# Mutations in an antibody Fv modelled against a Microscilla helicase

The starting design is an antibody Fv modelled on a Microscilla helicase sequence, possibly a single domain of the protein. Nothing has been assayed: all structures and effects on binding are computed.

Target: MQSGGAIPVGAAWKQSFEALKAFNEEHGHFRLSKKQPRQKGLSHWVDHQRACFKKGILSTVKINLLNSIGFVWNPPKIKKTN

Starting design: VH: EVQLVESGGGLVQPGGSLRLSCAASGFDFIFYAIHWVRQAPGKGLEWVGWIYTLWNTTDYADSVKGRFTISADTSKNTAYLQMNSLRAEDTAVYYCAREDDGLDYWGQGTLVTVSS VL: DIQMTQSPSSLSASVGDRVTITCRASQDIIIYLAWYQQKPGKAPKLLIYSASHLQSGVPSRFSGSGSGTDFTLTISSLQPEDFATYYCQQSSDELLTFGQGTKVEIK

The predicted pose of the binder on its target:
């Protein structure tokens, strides 16, 4: 099997990115729930990527990778009714 | 500011054990792999192993598998290297380093000497 | 295991010289290669990641190139503060392997 091309990021970041990519392929969106145990860690990781992007410290390579899967940087807020 | 501080080095006899600590500050280390890298006196760099606590992932160099264990305490933002069955060839300065795009922040290192 | 071989083991050069250090991997590592600088008594410092990407805060006289098995670190105009040992490091198989180092001495 040929490799899927160069991914110039470290193994840890790649592991989380592939998990997010798989989530999006399965669900069709990036709206992870912190209330679901298997999504909680990935949801926090996504928040971290958005925070780094806002601060201007997320590398261009990582920005391009997230954009390549259609990642949403400023998701619309979902109103909550009590 | 991002900092990593190693501690716990010292003199130990062959066959002994030692636990090193890597205290992280200035970042939430669960989002970054923490690596241990050692350097024997006058020698090059040798990777020891890593931990990525977000996914509970660890791995080790063949030279230390079965003898060394990497763990973390997320409440203390601290990683550990438990070294057992120490040998003379484990004598080195031990660094911990954060992985982002490469190993971008390193501690100052802690010396482990394994000698009779 | 993937072996990383640096060349040369040491070199001497004058301030202003172009310095080239090579690193060869025993297997195809695509672009999963980093370069580090280490001065005596200090921790290593990341210079280049992913073969060619300059780390923030590193002077632009440093550059990296290559892919596959052959990689190069270039210092376009050597400065006195560039006296150090340089290491390449691969991460393609989720295990890290360092080259043996190249010592750069300034005449």
């Amino acid at each position: 099997m040929q490799s899927g091309g160069a991914i110039p990021v470290g193994a840890a970041w790649k592991q989380s990115f592939e998990a997010l990519k798989a989530f999006n392929e399965e669900h069709g969106h990036f709206r992870l729930s912190k209330k679901q145990p298997r999504q909680k860690g990935l949801s926090h990781w996504v928040d971290h990527q958005r925070a780094c992007f806002k601060k201007g410290i997320l590398s261009t390579v990582k920005i391009n990778l997230l954009n390549s899967i259609g990642f949403v940087w400023n998701p619309p807020k979902i109103k909550k009714t009590n | 500011e991002v900092q990593l501080v190693e501690s716990g080095g010292g003199l130990v006899q062959p066959g002994g054990s030692l636990r090193l600590s890597c205290a992280a500050s200035g970042f939430d280390f669960i989002f970054y792999a923490i690596h241990w890298v050692r350097q024997a006196p006058g020698k090059g760099l040798e990777w020891v192993g890593w931990i990525y606590t977000l996914w509970n992932t660890t791995d080790y160099a063949d030279s230390v598998k079965g003898r060394f264990t990497i763990s973390a305490d997320t409440s203390k933002n601290t990683a550990y290297l438990q070294m057992n069955s120490l040998r003379a060839e484990d004598t080195a300065v031990y660094y911990c380093a954060r992985e982002d795009d490469g190993l971008d922040y390193w501690g100052q290192g802690t010396l482990v000497t394994v000698s009779s | 295991d993937i072996q990383m071989t640096q060349s040369p083991s040491s070199l001497s050069a004058s301030v202003g010289d172009r310095v080239t250090i090579t690193c060869r991997a025993s297997q195809d590592i695509i672009i999963y290669l980093a370069w580090y600088q280490q001065k005596p008594g200090k921790a290593p410092k990341l210079l280049i990641y992913s073969a060619s990407h300059l780390q923030s805060g590193v002077p632009s006289r440093f550059s990296g190139s290559g892919s596959g098995t052959d990689f190069t670190l270039t210092i376009s105009s050597l400065q006195p503060e560039d006296f150090a040992t340089y290491y390449c490091q691969q991460s393609s198989d989720e295990l890290l392997t360092f080259g043996q180092g190249t010592k750069v001495e300034i005449k």

Heavy and light chain residues carry the prefixes H: and L:, and target residues carry none. Numbering is sequential along each chain.

The heavy chain covers a helical surface, with CDR-H1 against H44, W45 and H48, and CDR-H2 against A11, A12, Q15, S16, A19, G41, L42 and W45. In CDR-H3, H:D100 and H:D101 form salt bridges with K62. The light chain lies mainly along the loop from A6 to P8.

Mutant 1. With Y to W at position H:32, the Fv is predicted to perform worse than the starting design. This CDR-H1 tyrosine packs against H48 and hydrogen-bonds to it, whereas the mutant yields no reliable pose. The larger indole, lacking the hydroxyl, may fit poorly there.

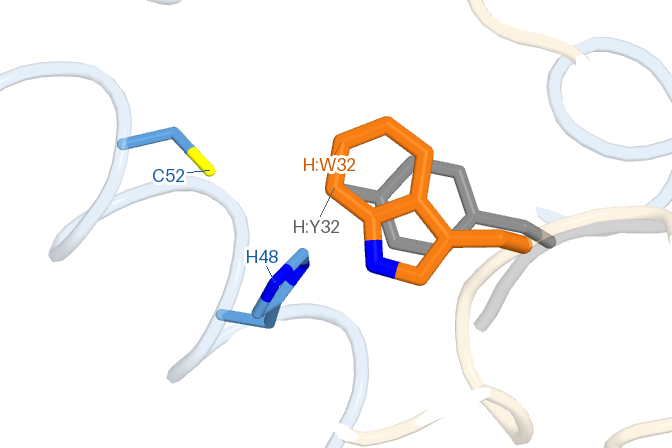
Y to W at H:32 near H48 and C52, with the old side chain gray, the new one orange and target residues blue. These views use one predicted model apiece and draw its polar contacts as dashes; the description keeps to bonds found in a majority of the models.

Mutant 2. Y to H at framework position L:49 probably makes no difference to binding. The tyrosine grazes S59 and the histidine grazes P8, suggesting a peripheral role. H:D101 loses its hydrogen bond to S59 at no evident cost. The starting design is retained.

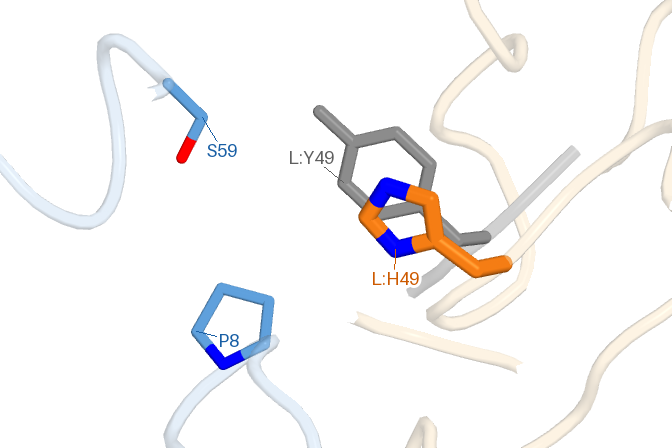
Y to H at L:49, with P8 and S59.

Mutant 3. E to L at position H:99 appears unfavorable to predicted binding. The CDR-H3 glutamate rests on G10 and hydrogen-bonds to the A11 backbone. No dependable pose emerges with leucine, perhaps because a nonpolar side chain suits this exposed backbone poorly.

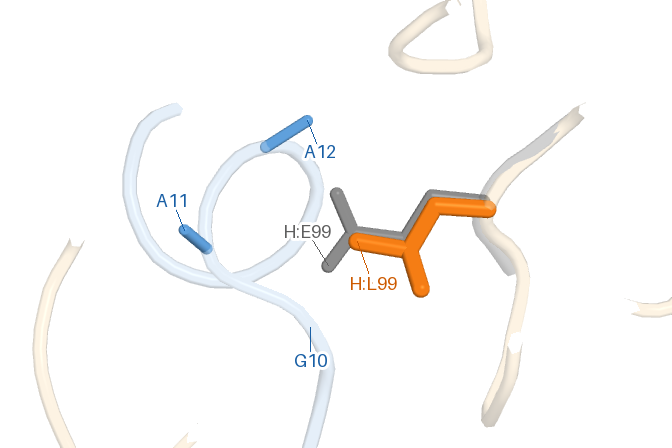
E to L at H:99, with G10, A11 and A12.

Mutant 4. With D to Y at position H:101, modelled recognition of the target is poorer. Aspartate hydrogen-bonds to S59 and pairs with the positive charge of K62. Tyrosine is neutral and much larger, and the mutant cannot be placed with confidence.

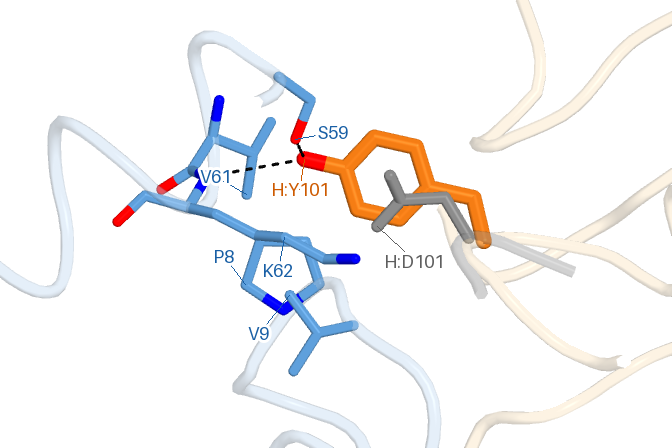
D to Y at H:101, with P8, V9, S59, V61 and K62.

Mutant 5. L to F at position H:54 gives a worse predicted binder. The CDR-H2 leucine fits against G41 and W45, while the mutant's pose is uncertain. A rigid ring may be too large for that space.

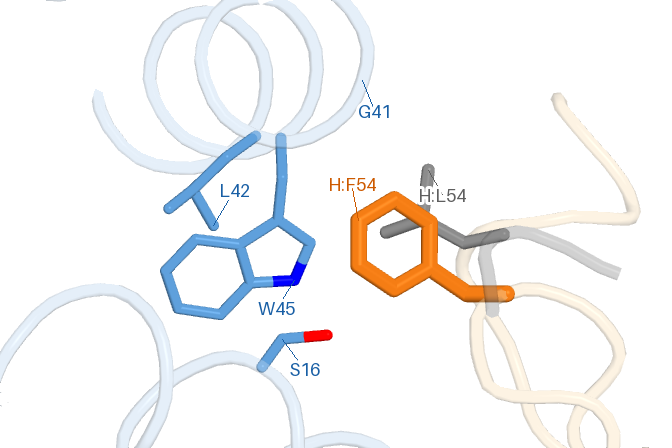
L to F at H:54, with S16, G41, L42 and W45.

Mutant 6. For D to N at position H:100 together with E to G at position L:94, the computed verdict is favorable. A hydrogen bond to K62 replaces the H:100 salt bridge, and L:94, in CDR-L3, gives up its contact with A11. H:D101 exchanges its S59 hydrogen bond for one to the G10 backbone and packs on V9. H:E99 gains a bond to the A12 backbone, and L:Y32 stops packing on I7. Removing two negative charges may let the loops settle better, but neither mutation is tested alone. Both are carried forward.

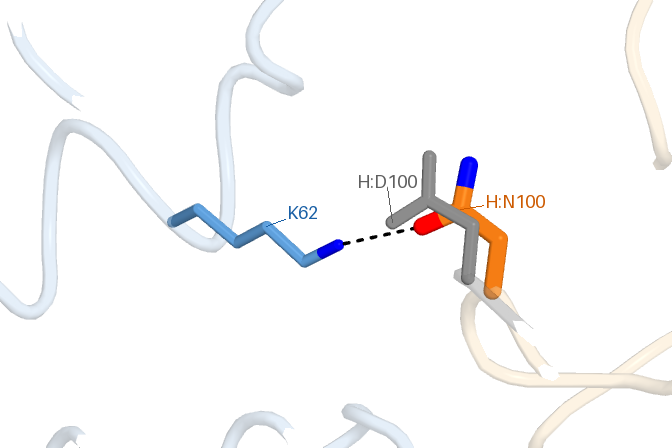
D to N at H:100, with K62.

Mutant 7. With H to Y at position L:53, the Fv is predicted to outperform the best design so far. Both CDR-L2 side chains pack against P8, so the contacts do not explain the gain, although aromatic rings generally pair well with proline. The mutation is kept.

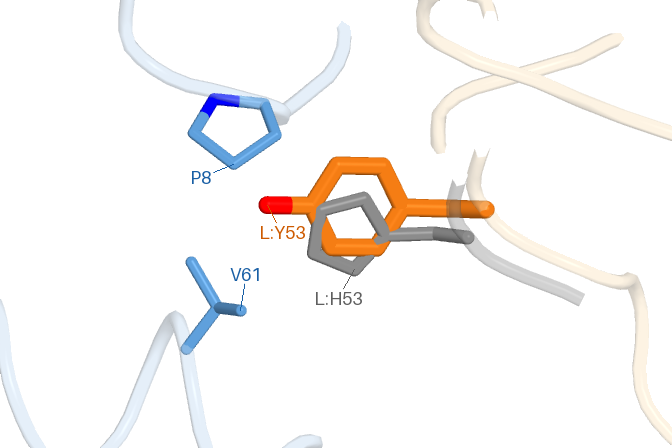
H to Y at L:53, with P8 and V61.

Mutant 8. Y to F at position H:32 combined with I to L at position L:31 probably impairs binding. Phenylalanine still packs on H48 but cannot hydrogen-bond to it, and the CDR-L1 leucine retains P8 but loses A6. H:D101 shifts from V9 and G10 toward S59 and K62, H:E99 releases A12, and H:W50 gains A11. The missing hydroxyl is a plausible cause, though the two mutations cannot be separated.

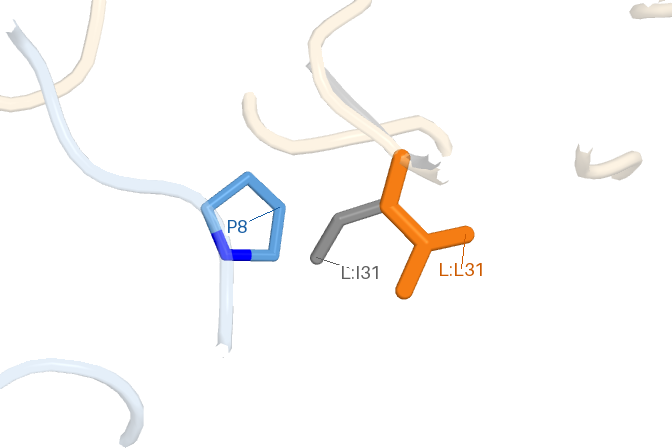
I to L at L:31 beside P8, with the old binder laid onto the new pose.

Mutant 9. Placed in the best design so far, Y to L at position H:52 seems unfavorable to modelled binding. This CDR-H2 tyrosine packs on A12 and Q15 and hydrogen-bonds to S16 and the A12 backbone. Leucine keeps only the A12 packing, presumably lacking the reach and polar tip for the rest.

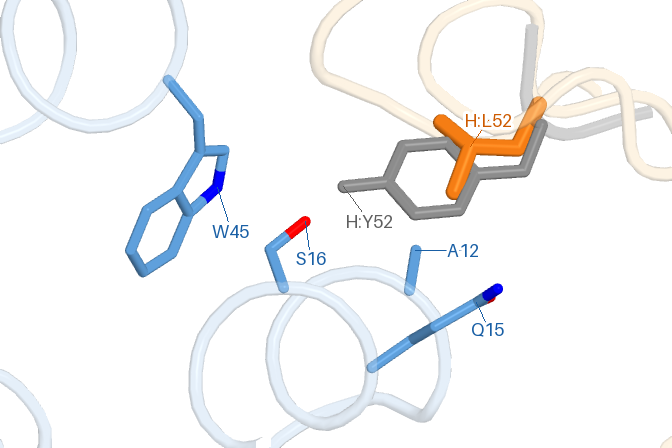
Y to L at H:52, with A12, Q15, S16 and W45.

Mutant 10. With Y to I at position H:52, predicted recognition is poorer. Isoleucine likewise touches only A12, and H:E99 loses its bond to that residue's backbone. Hydrophobicity alone appears insufficient here.

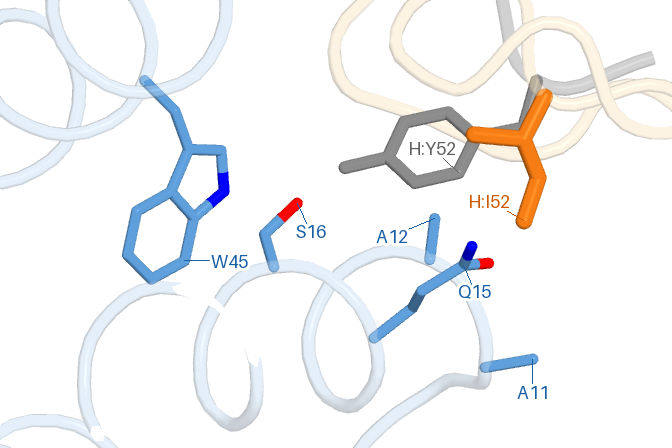
Y to I at H:52, with A11, A12, Q15, S16 and W45.

Mutant 11. D to V at position H:101 gives a far worse predicted binder. Aspartate at this stage packs on V9, bonds to the G10 backbone and forms the remaining salt bridge with K62. Valine yields no credible pose. Since both a small and a large neutral replacement fare poorly, the carboxylate is probably what matters.

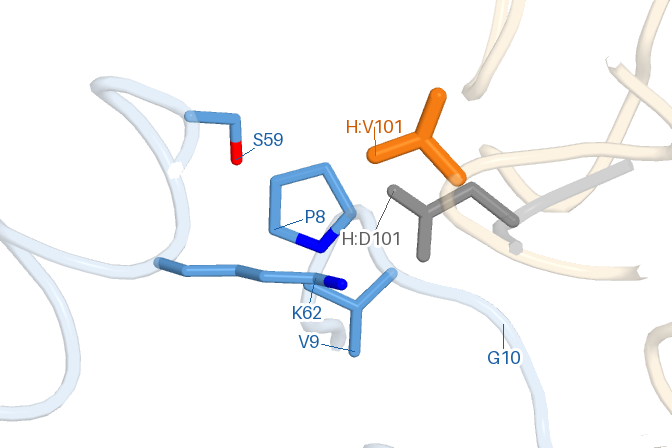
D to V at H:101, with P8, V9, G10, S59 and K62.

Mutant 12. For Y to V at position L:32, the modelled effect on binding is favorable. The CDR-L1 tyrosine hydrogen-bonds to the I7 backbone, whereas valine packs against P8. H:W50 gains A11, and H:D101 leaves V9 to bond with S59 and pack on K62. H:E99 loses its bonds to the A11 and A12 backbone, so these appear dispensable. A smaller side chain may let the target loop seat more comfortably. The mutation is carried forward.

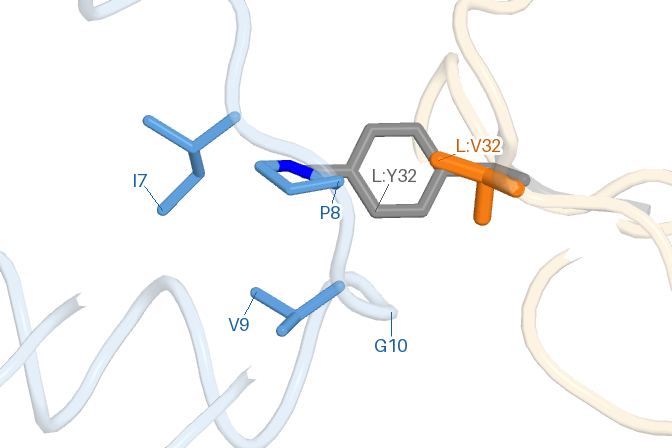
Y to V at L:32 beside I7, P8, V9 and G10, with the old binder laid onto the new pose.

Mutant 13. With L to G at position H:54 and W to L at position H:55, the Fv is predicted to perform far worse than the best design so far. Glycine gives up G41 and W45. Tryptophan spans Q15, S16, A19 and L42 and hydrogen-bonds to S16, but leucine reaches only Q15. The lost packing probably explains the drop, though each mutation's share is unknown.

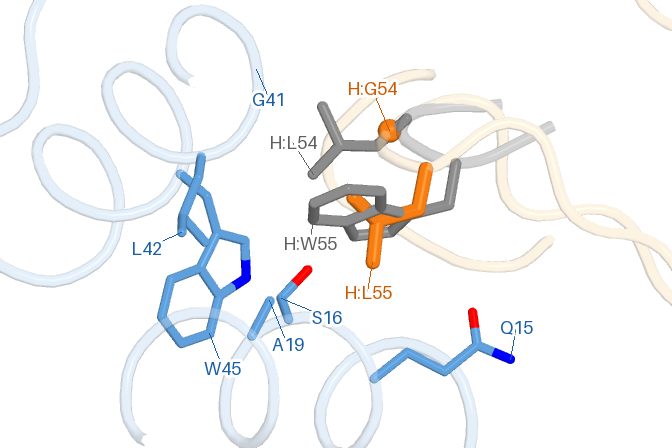
L to G at H:54 and W to L at H:55, with Q15, S16, A19, G41, L42 and W45.

Mutant 14. D to F at position H:59 plus S to P at position L:91 probably leaves binding unchanged. Neither side chain at H:59, in CDR-H2, makes lasting target contact, and the CDR-L3 proline loses only the serine's marginal contact with G10 and A11. Packing of H:D101 on K62 and of L:I31 on P8 also lapses, without evident cost. Neither mutation is kept.

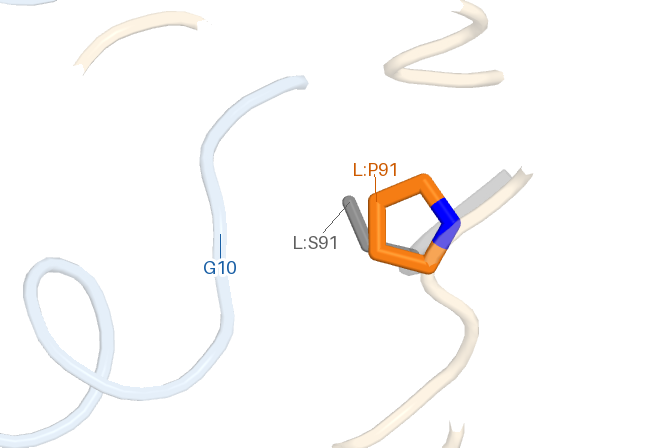
S to P at L:91, with G10.

Mutant 15. Y to E at position H:32 appears unfavorable to computed binding. Glutamate only brushes H48, replacing neither the packing nor the hydrogen bond. Together with mutants 1 and 8, this suggests that the site prefers tyrosine's combination of ring and hydroxyl.

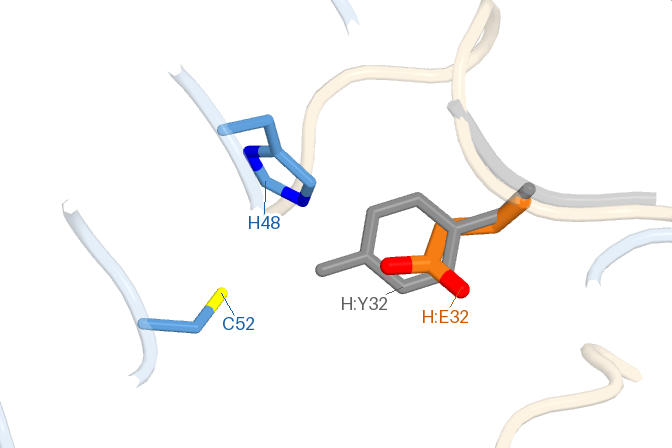
Y to E at H:32, with H48 and C52.

Mutant 16. With Y to W at position H:52, modelled recognition is far poorer. Tryptophan keeps A12 and reaches W13 and W45, but abandons Q15 and the S16 hydrogen bond, while H:W50 loses A11. As with leucine and isoleucine, nonpolar packing apparently cannot replace the tyrosine's interactions.

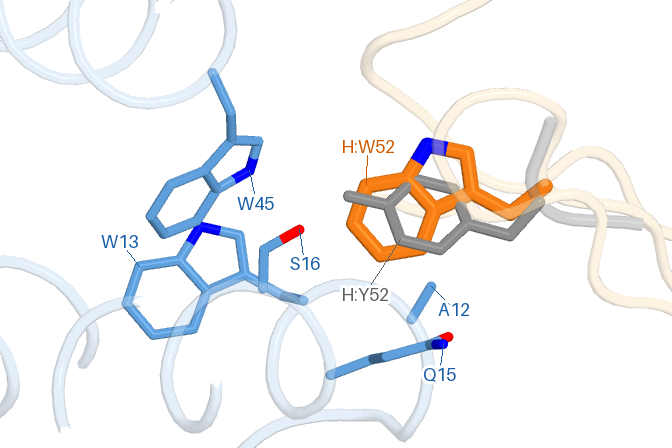
Y to W at H:52, with A12, W13, Q15, S16 and W45.

Mutant 17. A to L at position H:33 gives a far worse predicted binder. The CDR-H1 alanine lies just within reach of A12, and no reliable pose is found with leucine. The light contact may reflect a tight space with no room for a larger side chain.

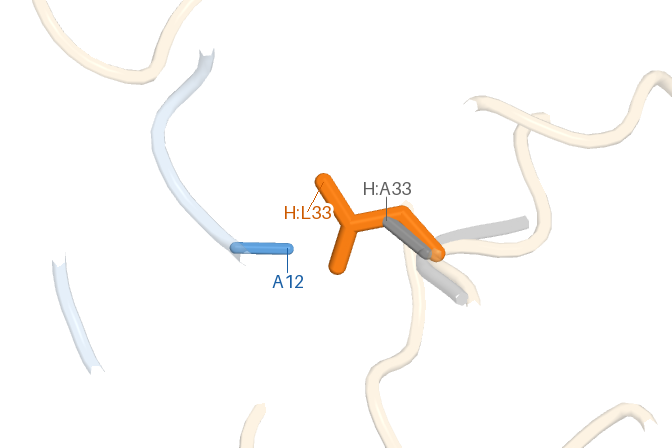
A to L at H:33, with A12.

The best design overall is mutant 12, which carries D to N at H:100, E to G at L:94, H to Y at L:53 and Y to V at L:32. It is predicted to bind far better than the starting design. In its confidently modelled interface, L:Y53 rests on V61 and L:Y49 on S59.

Final design: VH: EVQLVESGGGLVQPGGSLRLSCAASGFDFIFYAIHWVRQAPGKGLEWVGWIYTLWNTTDYADSVKGRFTISADTSKNTAYLQMNSLRAEDTAVYYCARENDGLDYWGQGTLVTVSS VL: DIQMTQSPSSLSASVGDRVTITCRASQDIIIVLAWYQQKPGKAPKLLIYSASYLQSGVPSRFSGSGSGTDFTLTISSLQPEDFATYYCQQSSDGLLTFGQGTKVEIK

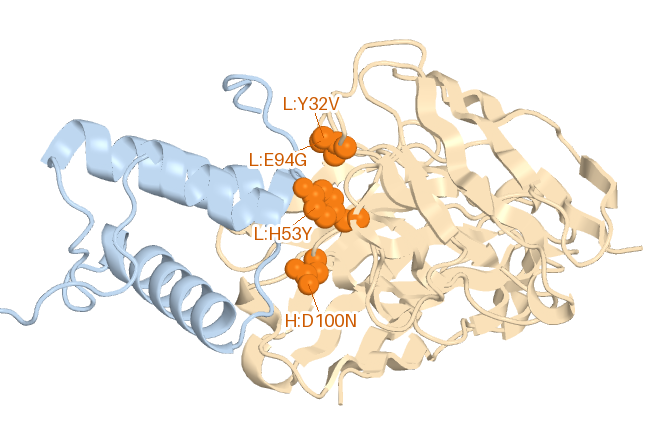
The final complex, with the target pale blue, the binder pale orange and side chains that differ from the start as orange spheres.

The predictions favor preserving the heavy chain's fit to the helices: tyrosine at H:32 against H48, tyrosine at H:52 against A12, Q15 and S16, and the leucine and tryptophan pair at H:54 and H:55. H:F31, H:W50 and H:T57 also contact this surface but are untested. K62 appears to want a carboxylate at H:101, while neutral asparagine serves at H:100, at least alongside glycine at L:94. On the light chain, the models favor compact, nonpolar valine at L:32 against P8, and tyrosine at L:53. They disfavor added bulk at H:33 or H:54, leucine at H:99, neutral replacements at H:101, and exchanging either of these two heavy chain tyrosines, even for a larger aromatic.